# Minibinder swaps against rubrerythrin

The target is rubrerythrin from Syntrophomonadaceae.

Target sequence: MSSYEVSPQLISKIERIIDHDFEAMSLLAEVSEDIRDPTVRALITDIIGDEYGHVRFFTLLLASVTTIPVKTKMNEEYSVNLEEDNI

Starting binder: DPMPEALYPGLRRKVIEEAESPEELRRWIAELEEHLKYLEIYRKIATSSPEDVDQMIEVVKRVIEEAKAELQ

Co-folded model of the target and the binder:
């Protein structure tokens, strides 16, 4: 039986991490616009590309913790993830 | 919008420019397509940052198209 982990607090924490990742990317982009050194700008671009990987991980983590054999009508869109867990 | 203008070159670099083989590029395409599915699901449940999610979706779609073109 898949765990029933529809904790609003857990979902909220993961969403906050994703929001922080987006904010970090936006701030890094703003910083890069004010920096003229092309080496530093390229490094910031690399860091922003790495931040994409963080968003990918946490969206997948959110999918993992919300895949539910117990149906919740409010979260039916998460049921797509049950097929990928194959449990 | 500075986030998509900065994200696109970084993601393109990691996926296309740094790929060392067609197999690596195909793996990236599959990973990006999988993430795109989850981004679209997340977009429906997100309570904040909807514009950022939409912008990331568009960047990911663009990189997928370009990566597929590189395989041709």

All structures and binding outcomes here are computed predictions, not measurements.

## Gly10Trp

The binder is changed by Gly10Trp, and a large gain in predicted binding follows. Gly10, in the binder's first helix, only grazes the target's Thr45 and Gly49, whereas tryptophan lies against both and reaches Tyr52. The ring probably fills space left open by the facing glycines. Binder Lys14 loses its salt bridge to target Asp50, while binder Glu31 gains one to Arg56. This mutant becomes the running best.

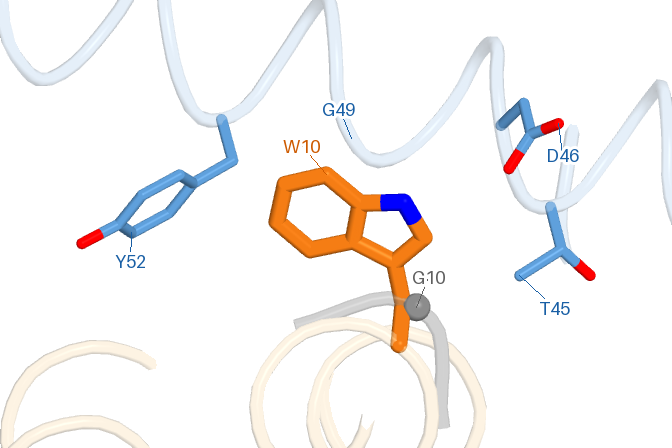
Gly10Trp beside target Thr45, Asp46, Gly49 and Tyr52, with the old side chain gray, the new one orange and target residues blue. In every panel, a dashed line is a polar contact in that particular model; the text follows the consensus of the predictions, so the two can differ.

## Ser48Lys

With Ser48Lys in place, the binder is predicted to fall far below the running best. The loop serine hydrogen-bonds to target Asp19; lysine forms a salt bridge there and touches Glu15. The charges match, but the pose shifts and the binder's first helix loses contacts with target Met25 and Glu30, suggesting that the longer side chain fits poorly. Ser48 stays.

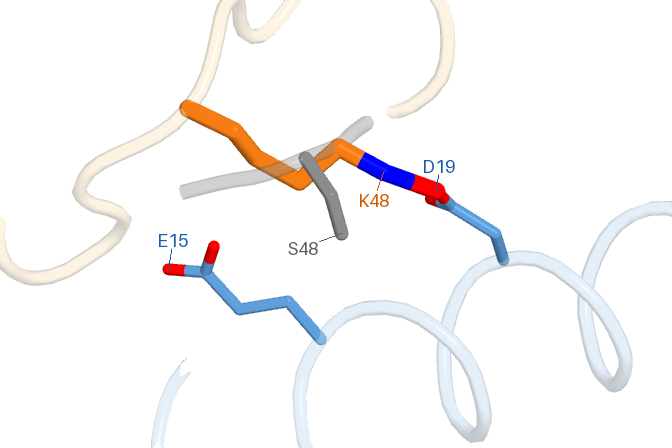
Ser48Lys near target Glu15 and Asp19, with the old binder laid onto the new pose.

## Met3Trp, Glu31Ala and Ile41Thr

With Met3Trp, Glu31Ala and Ile41Thr, the modelled binder holds the target less tightly. Trp3 keeps methionine's contacts with target Phe22 and Met25 and adds Ser26. Ala31 gives up the salt bridge to target Arg56, and position 41 makes no lasting contact either way. The lost bridge is a plausible cost, though no swap is isolated. All are dropped.

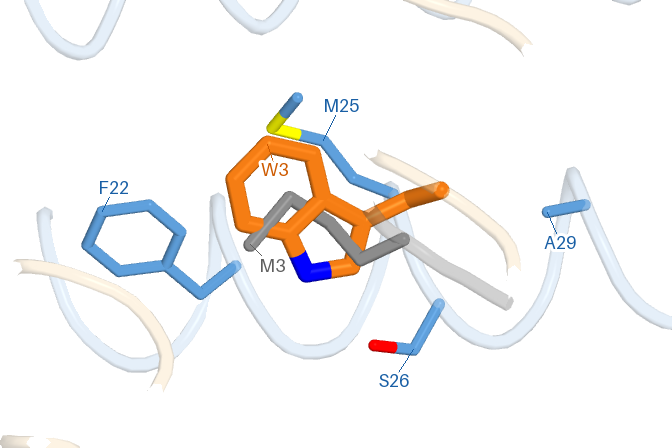
Met3Trp among target Phe22, Met25, Ser26 and Ala29.

## Met3Ala, Tyr38Phe and Ile41Val

When introduced together, Met3Ala, Tyr38Phe and Ile41Val severely impair predicted binding. Previously, Met3 covers target Phe22 and Met25, Tyr38 covers Thr59, Leu60 and Ala63, and Ile41 has no stable partner. The mutant cannot be placed reliably on the target, so its contacts offer no explanation. It is set aside.

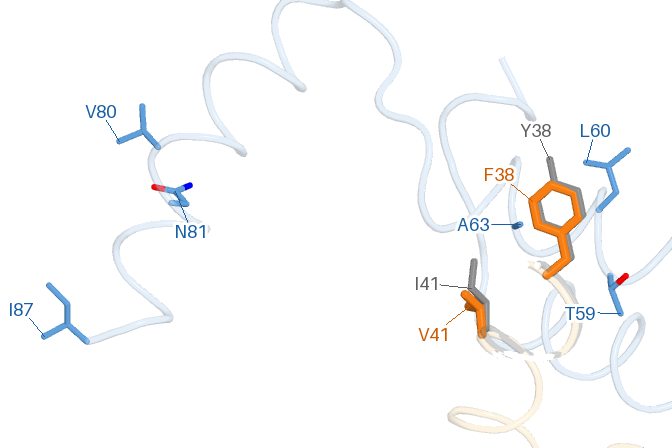
Tyr38Phe and Ile41Val, with target residues including Thr59, Leu60 and Ala63.

## Ile45Arg

Ile45Arg changes the binder's second helix, and the predicted result is stronger binding. Isoleucine touches target Leu62; arginine keeps that contact and adds a salt bridge to Glu15. A long hydrocarbon stem with a charged tip seems suited to a spot where hydrophobic and acidic surfaces meet. Binder Asp52 also gains a hydrogen bond to target Ser26. Arg45 joins the running best.

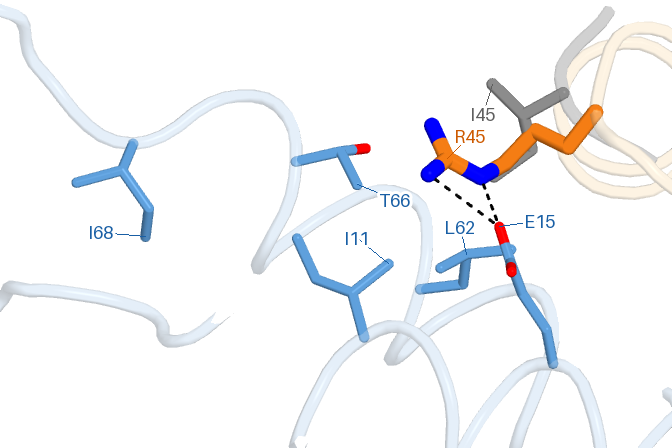
Ile45Arg near target Ile11, Glu15, Leu62, Thr66 and Ile68.

## Tyr38Gly

With Tyr38Gly in place, the binder roughly matches the running best in the prediction. Tyrosine rests against target Thr59, Leu60 and Ala63, while glycine only brushes Thr59 and Leu60. Binder Glu31 also loses its bridge to Arg56. The ring apparently contributes less than its contacts suggest. With nothing gained, Tyr38 stays.

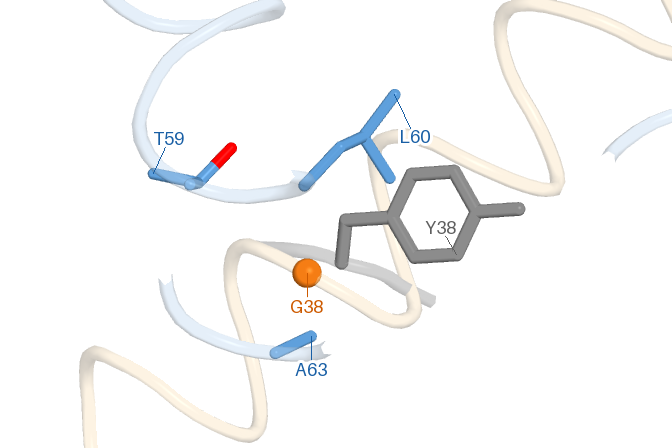
Tyr38Gly opposite target Thr59, Leu60 and Ala63.

## Tyr38Glu, Arg45Lys and Ala46Phe

With Tyr38Glu, Arg45Lys and Ala46Phe, the binder is expected to bind less tightly. Glu38 keeps tyrosine's partners but brings charge to a largely nonpolar patch. Lys45 loses arginine's hold on target Glu15 and Leu62. Phe46, replacing a loop alanine with little contact, spreads over target Ile11, Glu15, Leu62 and Thr66. That new packing may not repay the lost salt bridge, but the effects cannot be separated. None is kept.

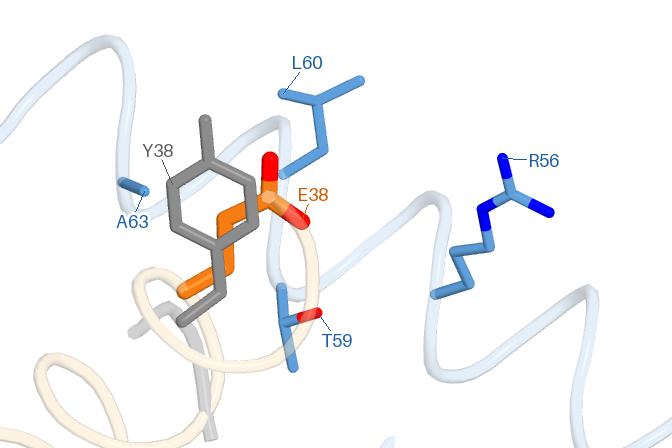
Tyr38Glu near target Arg56, Thr59, Leu60 and Ala63.

## Arg45Tyr

Introduced alone, Arg45Tyr sharply impairs predicted binding. Tyrosine only skims target Glu15, giving up both the salt bridge and the Leu62 contact, which even the original isoleucine makes. A rigid, neutral ring seems unable to serve either surface. Arg45 stays.

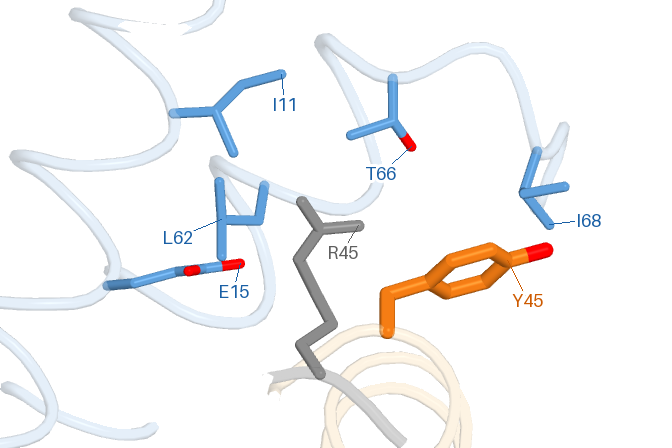
Arg45Tyr near target Ile11, Glu15, Leu62, Thr66 and Ile68.

## Met3Phe, Tyr42Leu and Val60Ile

The binder is changed by Met3Phe, Tyr42Leu and Val60Ile, and predicted binding drops steeply. Tyr42 touches target Ile18, Phe22, Thr59 and Leu62 and hydrogen-bonds to Asp19; leucine retains only Ile18 and Thr59. Phe3 trades target Ser26 for Phe22, and Ile60 meets Tyr52 as valine does. Position 42 is the likeliest cause, although this mutant cannot establish that. The running best is unchanged.

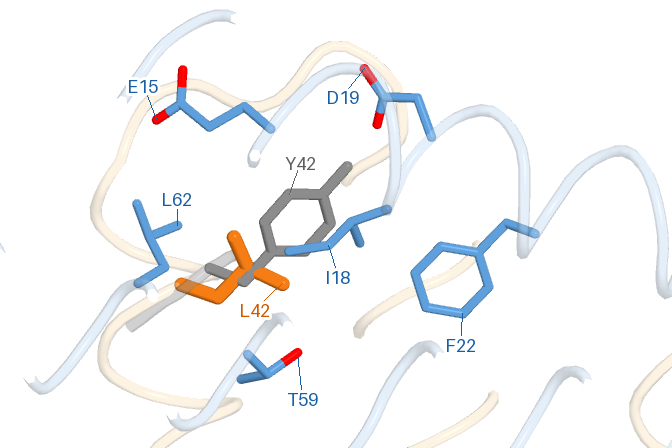
Tyr42Leu among target Glu15, Ile18, Asp19, Phe22, Thr59 and Leu62.

## Pro2Ala

With Pro2Ala in place, the binder is predicted to perform about as well as the running best. Proline, at the start of the first helix, touches target Ala29, Glu30 and Glu33; alanine loses only Glu33. A small side chain seems sufficient at this edge. The swap is not adopted.

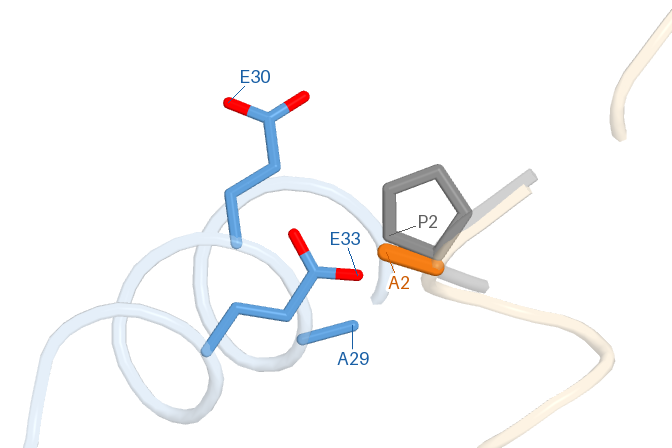
Pro2Ala beside target Ala29, Glu30 and Glu33.

## Glu5Gln

With Glu5Gln, the modelled binder holds the target about as tightly as before. Glu5 sits near the like-charged target Glu33, which neutral glutamine scarcely contacts. Removing the repulsion alone seems to offer little, so Glu5 remains.

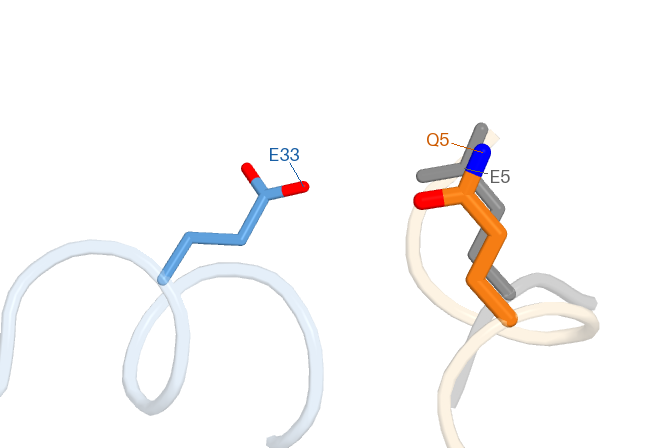
Glu5Gln next to target Glu33.

## Trp10Thr, Tyr38Phe and Tyr42Trp

Together, Trp10Thr, Tyr38Phe and Tyr42Trp greatly weaken predicted binding. They remove the ring over target Thr45 and Gly49, strip the hydroxyl from Tyr38, and replace the tyrosine that bonds to target Asp19. No dependable binding arrangement emerges, so new contacts cannot be read or blame assigned. The mutant is discarded.

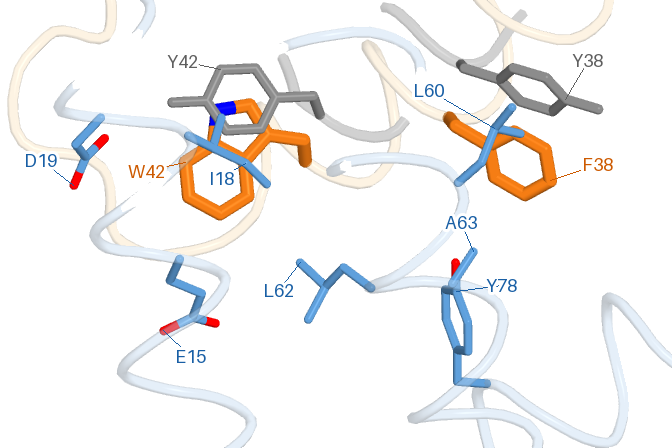
Tyr42Trp and Tyr38Phe, with target residues including Glu15, Ile18, Asp19, Leu60, Leu62 and Ala63.

## Glu5Arg, His35Asp and Ser49Asn

The binder is changed by Glu5Arg, His35Asp and Ser49Asn, and predicted binding improves. Arg5 turns the repulsion with target Glu33 into a salt bridge. Asp35, in the second helix, keeps histidine's hydrogen bond to target Tyr52, loses the one to Thr59 and adds a salt bridge to Arg56. Asn49 lightly touches target Asp19 and Phe22, where serine has no steady partner. Better charge pairing probably helps, though no single swap can be credited. All three enter the running best.

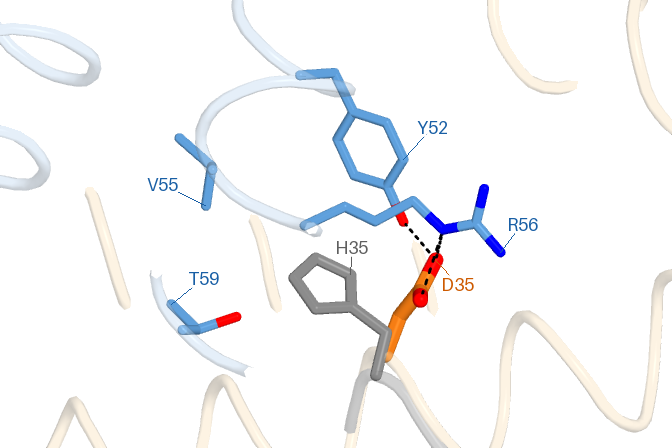
His35Asp near target Tyr52, Val55, Arg56 and Thr59.

## Tyr42Trp

With Tyr42Trp in place, the binder is predicted to underperform the running best by a wide margin. Tryptophan still touches target Ile18, Thr59 and Leu62 and leans on Glu15 and Asp19, but loses the Phe22 contact and the hydrogen bond to Asp19. The site appears to need tyrosine's shape and hydroxyl more than extra bulk. Tyr42 stays.

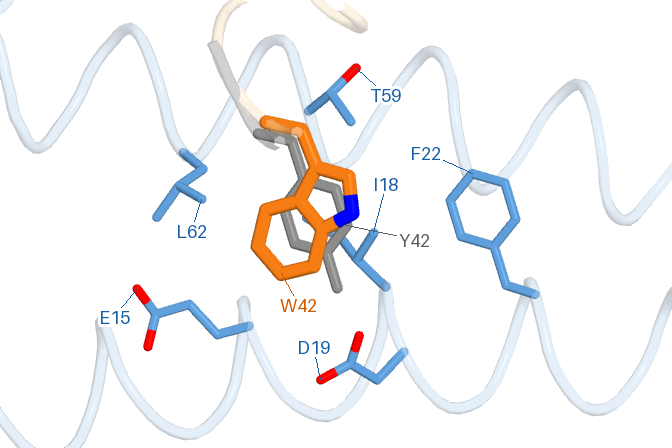
Tyr42Trp among target Glu15, Ile18, Asp19, Phe22, Thr59 and Leu62.

## Leu11Tyr

With Leu11Tyr, the binder is expected to bind much less tightly. Leucine, in the first helix, now only grazes target Tyr52, whereas tyrosine presses against it. The contacts do not explain the decline; the larger ring might disturb the binder's own packing. Leu11 is retained.

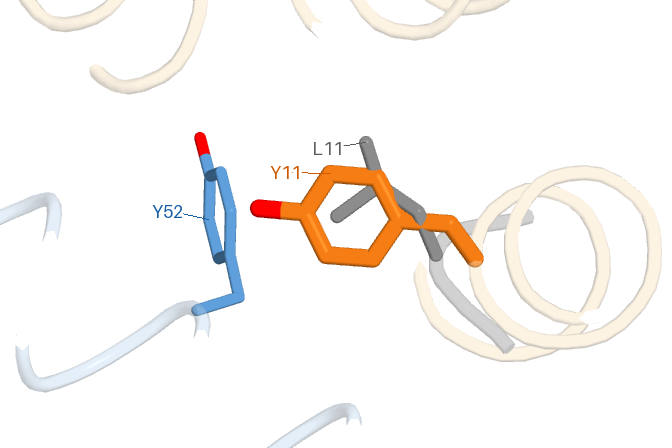
Leu11Tyr beside target Tyr52.

## Trp10Phe

In this binder, Trp10Phe has little effect on predicted binding. Phenylalanine still covers target Thr45 and Gly49 but no longer reaches Tyr52, which binder Leu11 now contacts. Either aromatic ring seems able to fill the space. Trp10 stays.

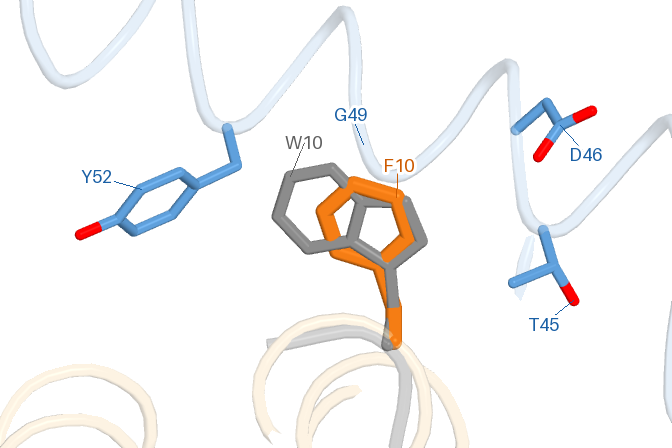
Trp10Phe beside target Thr45, Asp46, Gly49 and Tyr52.

## Val53Trp

The binder is changed by Val53Trp, and a large loss of predicted binding follows. Valine, in the third helix, touches target Phe22; tryptophan also reaches Ile18. Meanwhile binder Tyr42 loses Ile18 and its hydrogen bond to Asp19, and binder Arg45 loses its bridge to Glu15. The ring probably crowds out better interactions. Val53 stays.

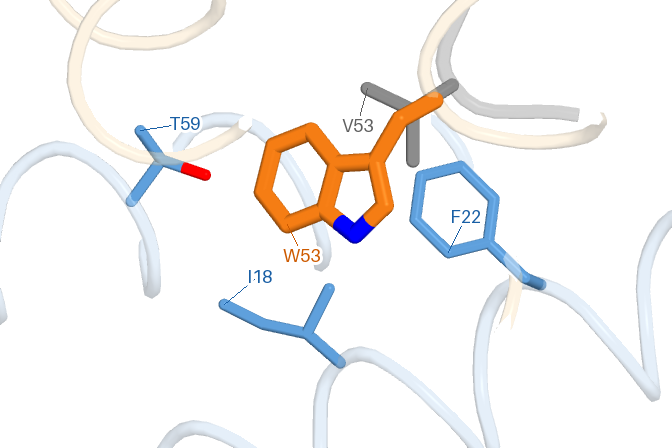
Val53Trp near target Ile18, Phe22 and Thr59.

## Final design

The best design carries Glu5Arg, Gly10Trp, His35Asp, Ile45Arg and Ser49Asn. It is predicted to bind far better than the start, with a confidently modelled interface.

Final sequence: DPMPRALYPWLRRKVIEEAESPEELRRWIAELEEDLKYLEIYRKRATSNPEDVDQMIEVVKRVIEEAKAELQ

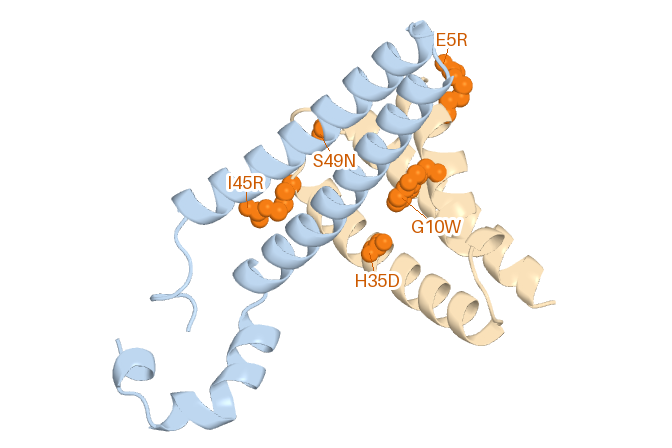
The final complex, with the target pale blue, the binder pale orange and the changed side chains as orange spheres.

## What this target wants

The predictions favor an aromatic ring at binder position 10, tryptophan or phenylalanine, over target Thr45 and Gly49. At 42 they favor tyrosine, which spans target Ile18, Phe22, Thr59 and Leu62 while bonding to Asp19. Binder Met3, Leu7, Val53, Met56 and Val60 supply further hydrophobic contact along target Phe22, Met25 and Tyr52.

Around this core, the predictions favor complementary charges: binder Arg45 at target Glu15 and, on evidence from a combined mutant, Arg5 at Glu33 and Asp35 at Arg56. Binder positions 2 and 38 tolerate smaller residues.

The swaps to avoid are tyrosine at 11 or 45, tryptophan at 42 or 53, and lysine at 48. Several of these add a contact yet lower predicted binding, so a larger side chain is best reserved for space that its neighbors do not already use.